Client: The target is ribosomal RNA large subunit methyltransferase H, from Pseudomonadota.

Target sequence: MNARILTVSRKQPDWINEGFQTYARRLQGMMPLDLTEIAPMDRRGQESARQIDLYRQQEAQKIRAACKAGEYIIALDESGKQLDTAALARFVGQLRDTARAPVFVIGGADGLHPEFLAEAPSRLALSALTLPHGLVRVVLAEALYRAVSLLNNHPYHRA

Starting minibinder: SREEYEKRMKRIERRLDEKVEALVAALEAGGEDSEEEYEEGEAEVDATRQELLQLAQEYMEAKAQ

Co-folded model of the target and the binder:
């Protein structure tokens, strides 16, 4: 089963990319994980609420255009469900068992548009804490590595 | 001041970098030869992850100032 991350972000520091790639390489034999960066709409600073809403809507359109047919969308947001390693493993295992390729969607600095969040079939929260936007890919990749390792290598997933 | 703010942010960013490296190292150090080794490695990774998340929160709070 192949998985993807779509993240609205600009280029990140090397230590973020290296951290992400370490886990992505470890996932390669179990669940190949690809990352695609979607350029955010340019902010000039001091945007109105209406302008931010428009930018998020345009970013959501870019996300939808980057999704492939049949992919299962998992929106990352604070309002999403927090899953421990075992629950995340069960969730990913269910997608695998139904041949559904997951795409994890990470919004930009202003988050995902509320309409996109409402339409997504699942919403995931990695933490109750607010995270630096560029770091989310590392935390997500680590969480996925542990969950998929539990599925494939731990006795719990053998049945 | 701006100079003090920038120094603080760079310090926190360096700590975040170090914690990500620690998270990778904790994972690589964990054994998989027995259930006991696997569980001990998982506990170390869990602790390191919580430290990373807490430090990330400190970063966001500092950035908001």
């Amino acid at each position: 089963m192949n998985a993807r991350i779509l993240t609205v972000s600009r280029k990140q520091p090397d230590w973020i990319n290296e951290g992400f790639q370490t886990y992505a390489r470890r996932l390669q034999g179990m669940m190949p994980l690809d990352l695609t960066e979607i350029a955010p709409m340019d902010r000039r600073g001091q945007e109105s609420a209406r302008q931010i809403d428009l930018y998020r809507q345009q970013e959501a359109q870019k996300i939808r255009a980057a999704c492939k047919a049949g992919e299962y969308i998992i929106a990352l947001d604070e309002s999403g469900k927090q899953l421990d390693t075992a629950a995340l493993a069960r969730f990913v295992g269910q997608l695998r068992d139904t041949a559904r390729a997951p795409v994890f969607v990470i919004g930009g600095a202003d988050g995902l548009h509320p309409e996109f969040l409402a339409e997504a079939p699942s919403r995931l929260a990695l933490s109750a804490l607010t995270l630096p936007h560029g770091l989310v890919r590392v935390v997500l990749a680590e969480a996925l590595y542990r969950a998929v390792s539990l599925l494939n290598n731990h006795p719990y997933h053998r049945a | 001041s701006r100079e003090e703010y920038e120094k603080r942010m760079k310090r926190i960013e360096r700590r975040l970098d170090e914690k990500v490296e620690a998270l990778v190292a904790a994972l690589e150090a964990g054994g998989e030869d027995s259930e006991e080794e696997y569980e001990e490695g998982e506990a170390e990774v869990d602790a390191t992850r919580q430290e990373l998340l807490q430090l990330a929160q400190e970063y966001m709070e500092a950035k908001a100032q």

Consultant: Every structure and every verdict on binding here comes from a prediction, not a measurement.

Client: What does D17K+G30W+Y38F do to the starting binder?

Consultant: Together they are expected to enhance affinity, so this becomes the baseline. In the binder's first helix, G30 makes no lasting contact, whereas W30 rests against target Y145. Position 17 lies against target W15 both before and after. In the second helix, Y38 touches target H154, but F38 has no regular partner. A few contacts elsewhere go, including the salt bridge from binder E28 to target R26. Burying a large aromatic ring is a plausible source of the gain, though this step cannot separate the three swaps.

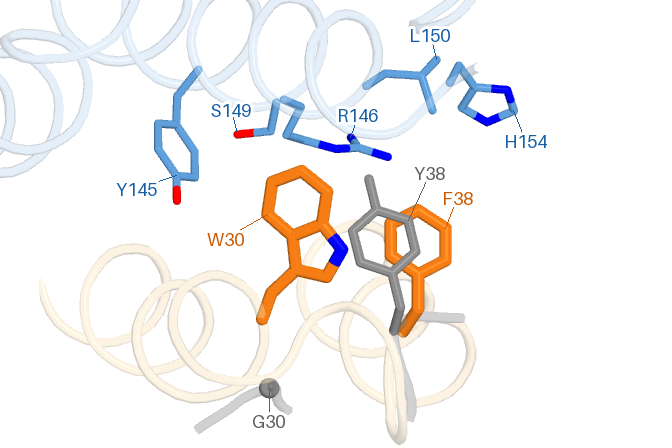
Binder swaps Y38F and G30W near target Y145, R146, S149, L150 and H154, with old side chains in gray, new ones in orange and target residues in blue. These views use one predicted model apiece and draw its polar contacts as dashes; the text follows the consensus of the predictions, so the two can differ.

Client: How does L53S fare against that baseline?

Consultant: It is expected to reduce affinity sharply. L53, in the binder's second helix, nestles against target L131 and V139. With serine there, the binder has no reliable predicted placement. A short, polar side chain probably cannot cover this greasy patch as leucine does.

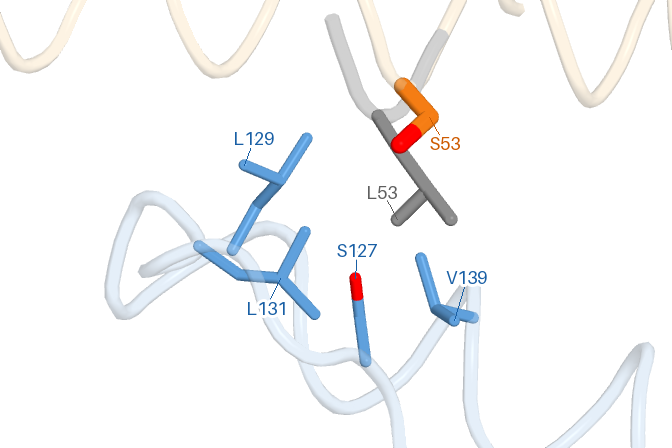
Binder swap L53S, with target S127, L129, L131 and V139.

Client: And K17V?

Consultant: That is expected to hurt badly. Binder K17 lies along the ring of target W15, and the valine variant yields no trustworthy complex. Lysine has a long, flexible chain that can drape over a ring while its charged tip stays in water. Valine is short and branches next to the backbone, which also suits a helix less well. Either difference might matter.

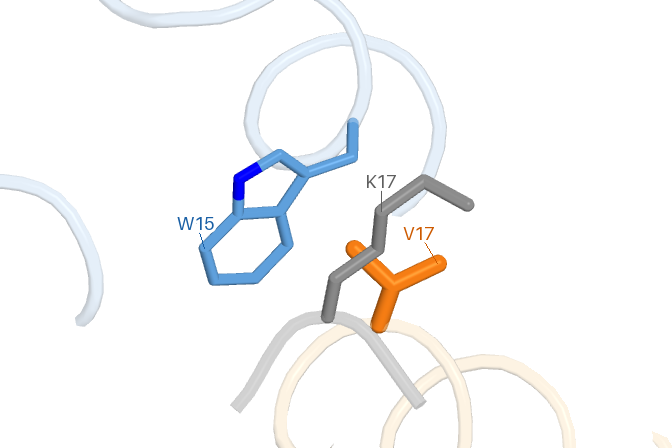
Binder swap K17V beside target W15.

Client: What about reversing a charge with E42K?

Consultant: The reversal is expected to reduce affinity. E42, on the binder's second helix, forms a salt bridge with target R146, while K42 finds no stable partner. Binder L23 also loses touch with target Y23. The likely cause is that an attraction to the arginine gives way to a like charge.

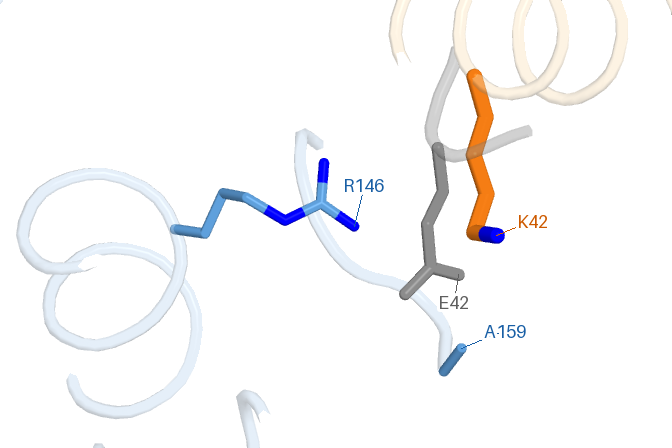
Binder swap E42K, with target R146 and A159.

Client: Suppose the step is K17Q+V24N+L53R.

Consultant: A large loss of affinity is expected. In the baseline, binder K17 meets target W15, binder V24 meets target G19 and T22, and binder L53 meets target L131 and V139. The variant cannot be placed with confidence. Putting a charged arginine on the hydrophobic patch is a reasonable suspect, given the serine result at 53, but any of the three could contribute.

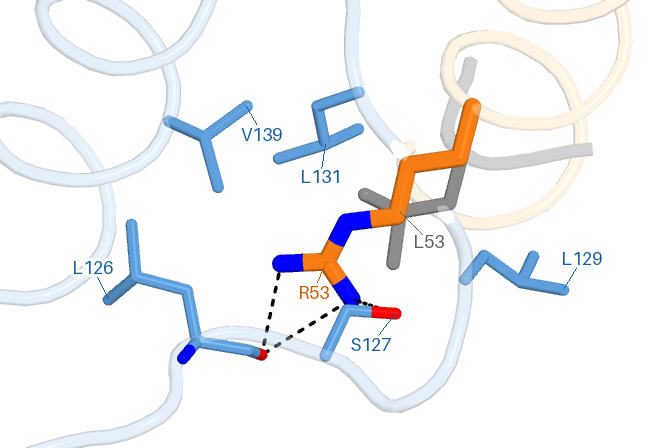
Binder swap L53R, with target L126, S127, L129, L131 and V139.

Client: Does Q54H change anything?

Consultant: Affinity is expected to stay about the same, and the baseline keeps glutamine. Q54, in the binder's second helix, only grazes target L129, and H54 makes no consistent contact. Although it neighbors L53, this position seems to have little interface to lose.

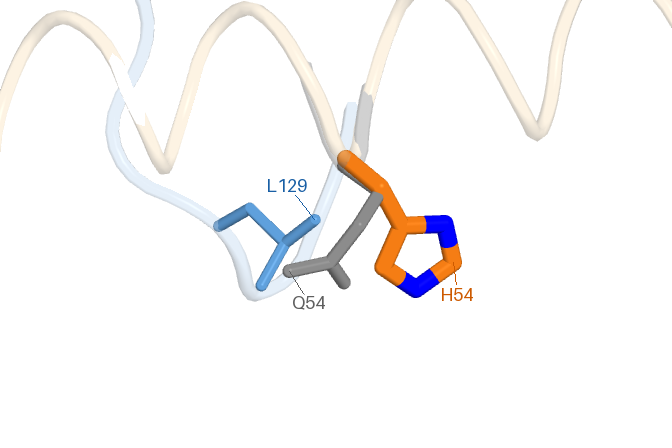
Binder swap Q54H near target L129.

Client: What happens with E42A+V45L+L52Y?

Consultant: This trio is expected to hurt a great deal. All three sit in the binder's second helix: E42 pairs with target R146, V45 brushes target E142 and R146, and L52 leans on target L135. No dependable binding arrangement emerges afterward. Alanine cannot form the salt bridge, and the two larger side chains may crowd the interface, but their separate effects are unknown.

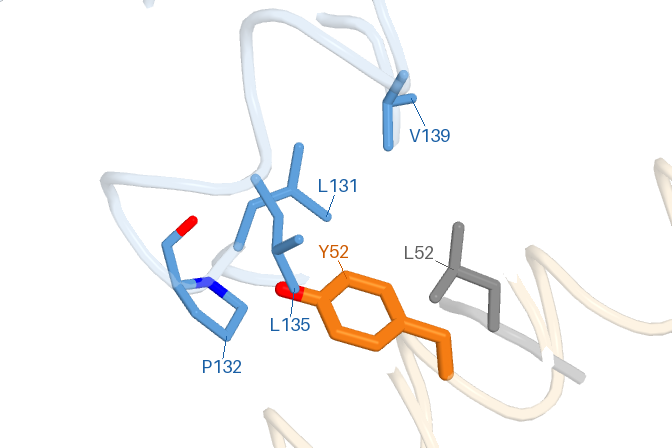
Binder swap L52Y, with target L131, P132, L135 and V139.

Client: How about V24T?

Consultant: Threonine is expected to reduce affinity. V24, in the binder's first helix, sits against target G19 and T22, and T24 keeps only the contact with T22. Binder L53 also slips off target L131. The swap preserves valine's shape but trades a methyl for a hydroxyl, so I infer that a polar group is poorly rewarded at this close approach between helices.

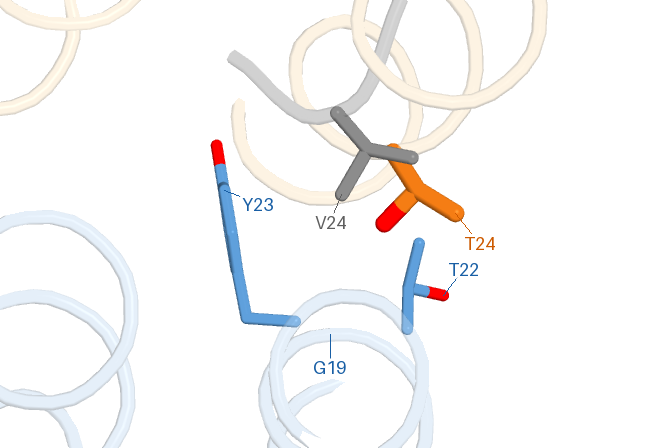
Binder swap V24T, with target G19, T22 and Y23.

Client: What does an aromatic ring do, with K17F?

Consultant: It is expected to hurt severely. In principle, phenylalanine could stack on target W15, where binder K17 lies, but the prediction no longer settles on a credible complex. A nearby tryptophan does not guarantee that a rigid ring has the room or the angle to stack.

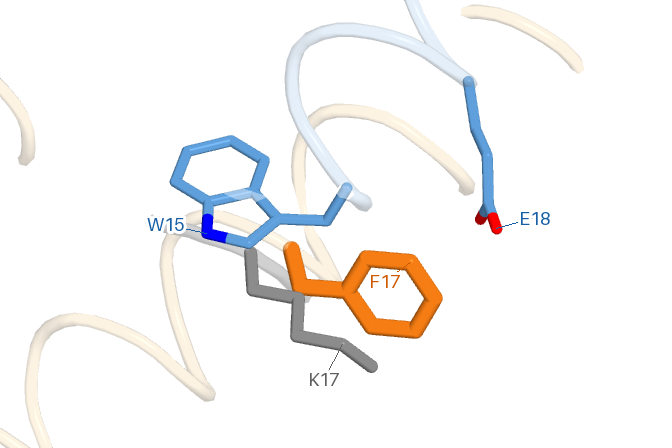
Binder swap K17F, with target W15 and E18.

Client: And K17I?

Consultant: Here too, affinity is expected to fall steeply. The baseline has lysine against target W15, while the isoleucine variant's placement is uncertain. Valine, phenylalanine and isoleucine all fare badly at binder position 17, whereas both aspartate and lysine appear in designs that contact W15. That suggests a partly exposed site suited to a charged side chain, though the contacts do not establish why.

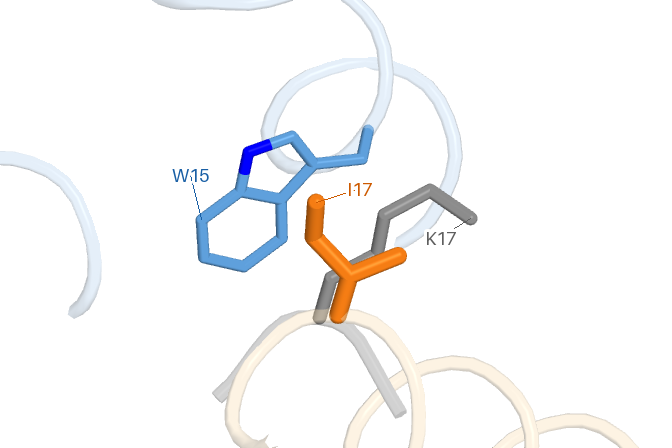
Binder swap K17I beside target W15.

Client: Where does F38I+A56F+M60L land?

Consultant: The combination is expected to reduce affinity greatly. Binder F38 has no regular partner in the baseline. Farther along the second helix, A56 touches target P132, and M60 spreads across the target loop at T130, L131 and P132. The variant has no convincing docked position. Phenylalanine may be too large for alanine's space, and leucine may lack methionine's reach, but neither swap is tested alone.

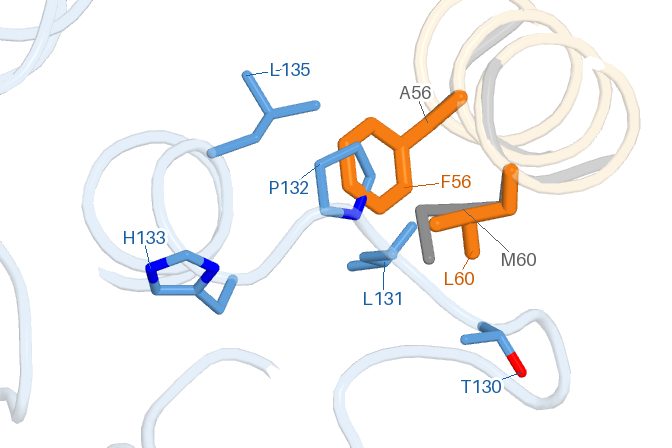
Binder swaps A56F and M60L, laid onto the baseline's pose, with target T130, L131, P132, H133 and L135.

Client: What comes of L27V?

Consultant: It is expected to help, and it joins the baseline. L27, in the binder's first helix, contacts target Y23, R26 and Y145. V27 touches target T22, Y23 and R26 instead, and makes a backbone hydrogen bond to R26. Binder W30 gains a backbone hydrogen bond to R26 too, binder V24 reaches target E18, and binder E28 pairs with target R25. In exchange, binder L23 leaves target Y23, and binder L53 leaves target L131 and V139. The shorter side chain may let the first helix settle closer to the target.

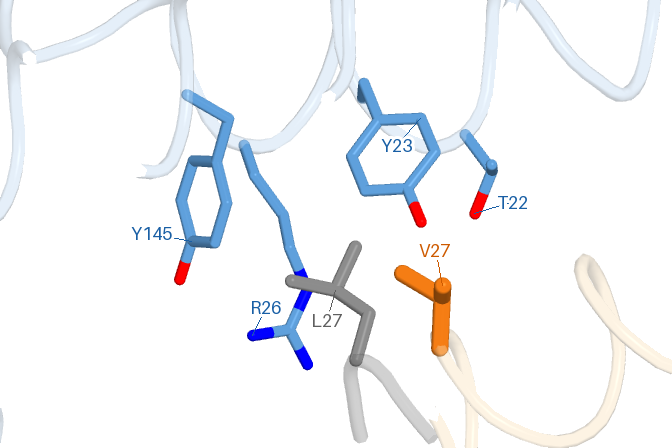
Binder swap L27V, with target T22, Y23, R26 and Y145.

Client: With valine in place, what about Q57F?

Consultant: That swap is expected to hurt substantially. Q57, in the binder's second helix, just skims target L129, and F57 only skims target T130. Elsewhere, binder V24 loses target E18, binder V27 loses target T22, binder E28 switches from target R25 to R26, and binder L53 regains target V139. The ring seems to add hydrophobic bulk without finding a place to bury it, but these small shifts do not account for so large a drop.

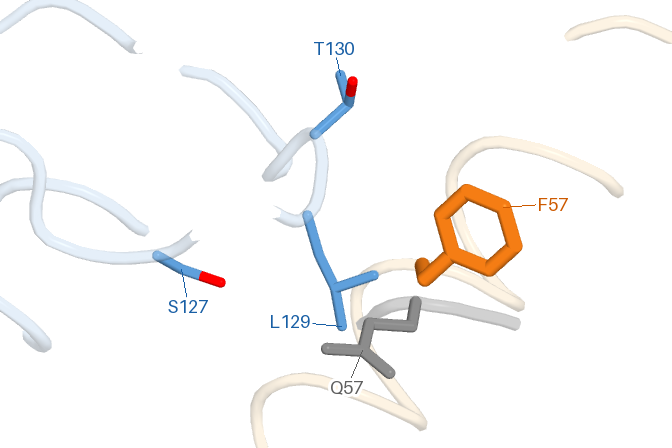
Binder swap Q57F, with target S127, L129 and T130.

Client: What is the prediction for V24A?

Consultant: Alanine is expected to enhance affinity, so it is carried forward. Binder V24 touches target E18 and T22, while A24 keeps T22 and makes a backbone hydrogen bond to target Y23. The whole binder shifts: its L23 meets target E142, and its V27 gives up target T22 and R26 for E142 and Y145. Alanine is small and favors helices, which may allow a snugger fit. Threonine, tried on an earlier baseline, adds polarity without removing bulk, so both results fit a preference for a small, nonpolar residue.

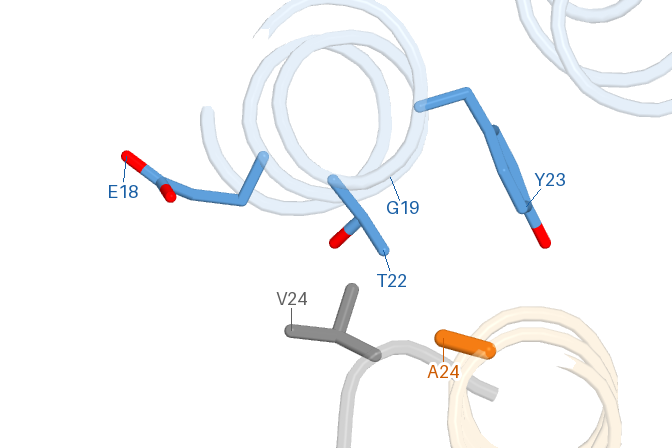
Binder swap V24A, with target E18, G19, T22 and Y23.

Client: And D33A?

Consultant: This one is expected to help, and the baseline takes it on. Position 33 is in the loop between the binder's helices, and neither aspartate nor alanine holds a contact with the target. The only other change is a lost hydrogen bond from binder Q57 to the backbone of target T130. The contacts leave the gain unexplained. An effect on the loop's shape or the binder's net charge is possible.

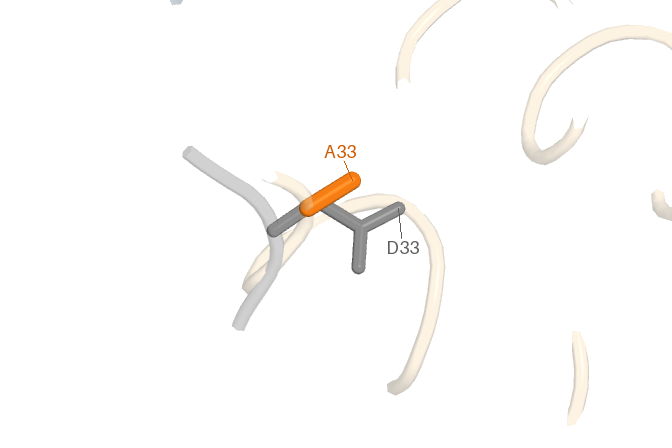
Binder swap D33A, with no target residue close enough to be drawn.

Client: What about E13T?

Consultant: It is expected to leave affinity roughly unchanged, so E13 stays. Glutamate and threonine both rest against target W15 from the binder's first helix, and binder W30 loses its contact with target Y145 in the variant. The negative charge at 13 appears dispensable.

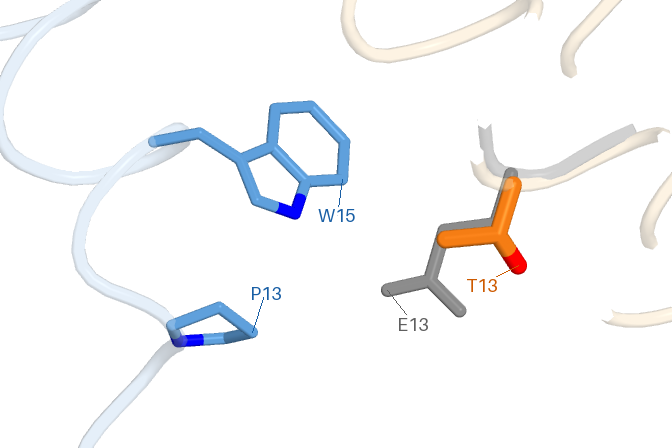
Binder swap E13T, with target P13 and W15.

Client: Which design comes out best overall?

Consultant: The one carrying D17K+V24A+L27V+G30W+D33A+Y38F. It is expected to bind far more strongly than the start, and its interface is predicted with confidence.

Final sequence: SREEYEKRMKRIERRLKEKVEALAAAVEAWGEASEEEFEEGEAEVDATRQELLQLAQEYMEAKAQ

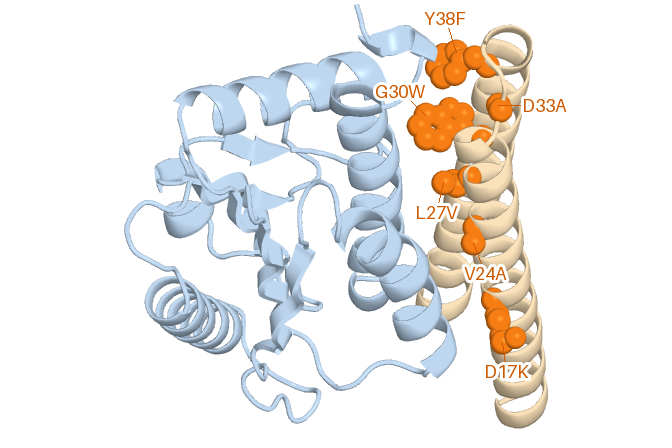
The whole final complex, with the target in pale blue, the binder in pale orange and the side chains that differ from the start as orange spheres.

Client: So what does this target want from a binder?

Consultant: On the binder's first helix, the predictions favor E13, L16, K17 and V20 gathered around target W15, with lysine at 17 rather than a hydrophobic residue. They favor small, nonpolar side chains at 24 and 27, close to target Y23. In the final model, binder E28 pairs with target R26, binder W30 covers target Y145, R146, S149 and L150, and binder F38 meets target L150 and Y156, although neither aromatic swap is tested alone.

On the second helix, they favor an acid at 42 facing target R146. Binder D46 shares that arginine, and binder R49 pairs with target E142. Beyond these charges, the model has hydrophobic contacts: binder L53 on target L131 and V139, and binder Y59 and M60 at the target loop around P132. Binder positions 13 and 54 tolerate the swaps tried, and alanine is preferred to aspartate at loop position 33.

The changes to avoid in the binder, according to the predictions, are valine, isoleucine or phenylalanine at 17, threonine at 24, a positive charge at 42, a small polar residue at 53 and phenylalanine at 57. Extra bulk at 45, 52 and 56 is also suspect, though that evidence comes only from combined swaps.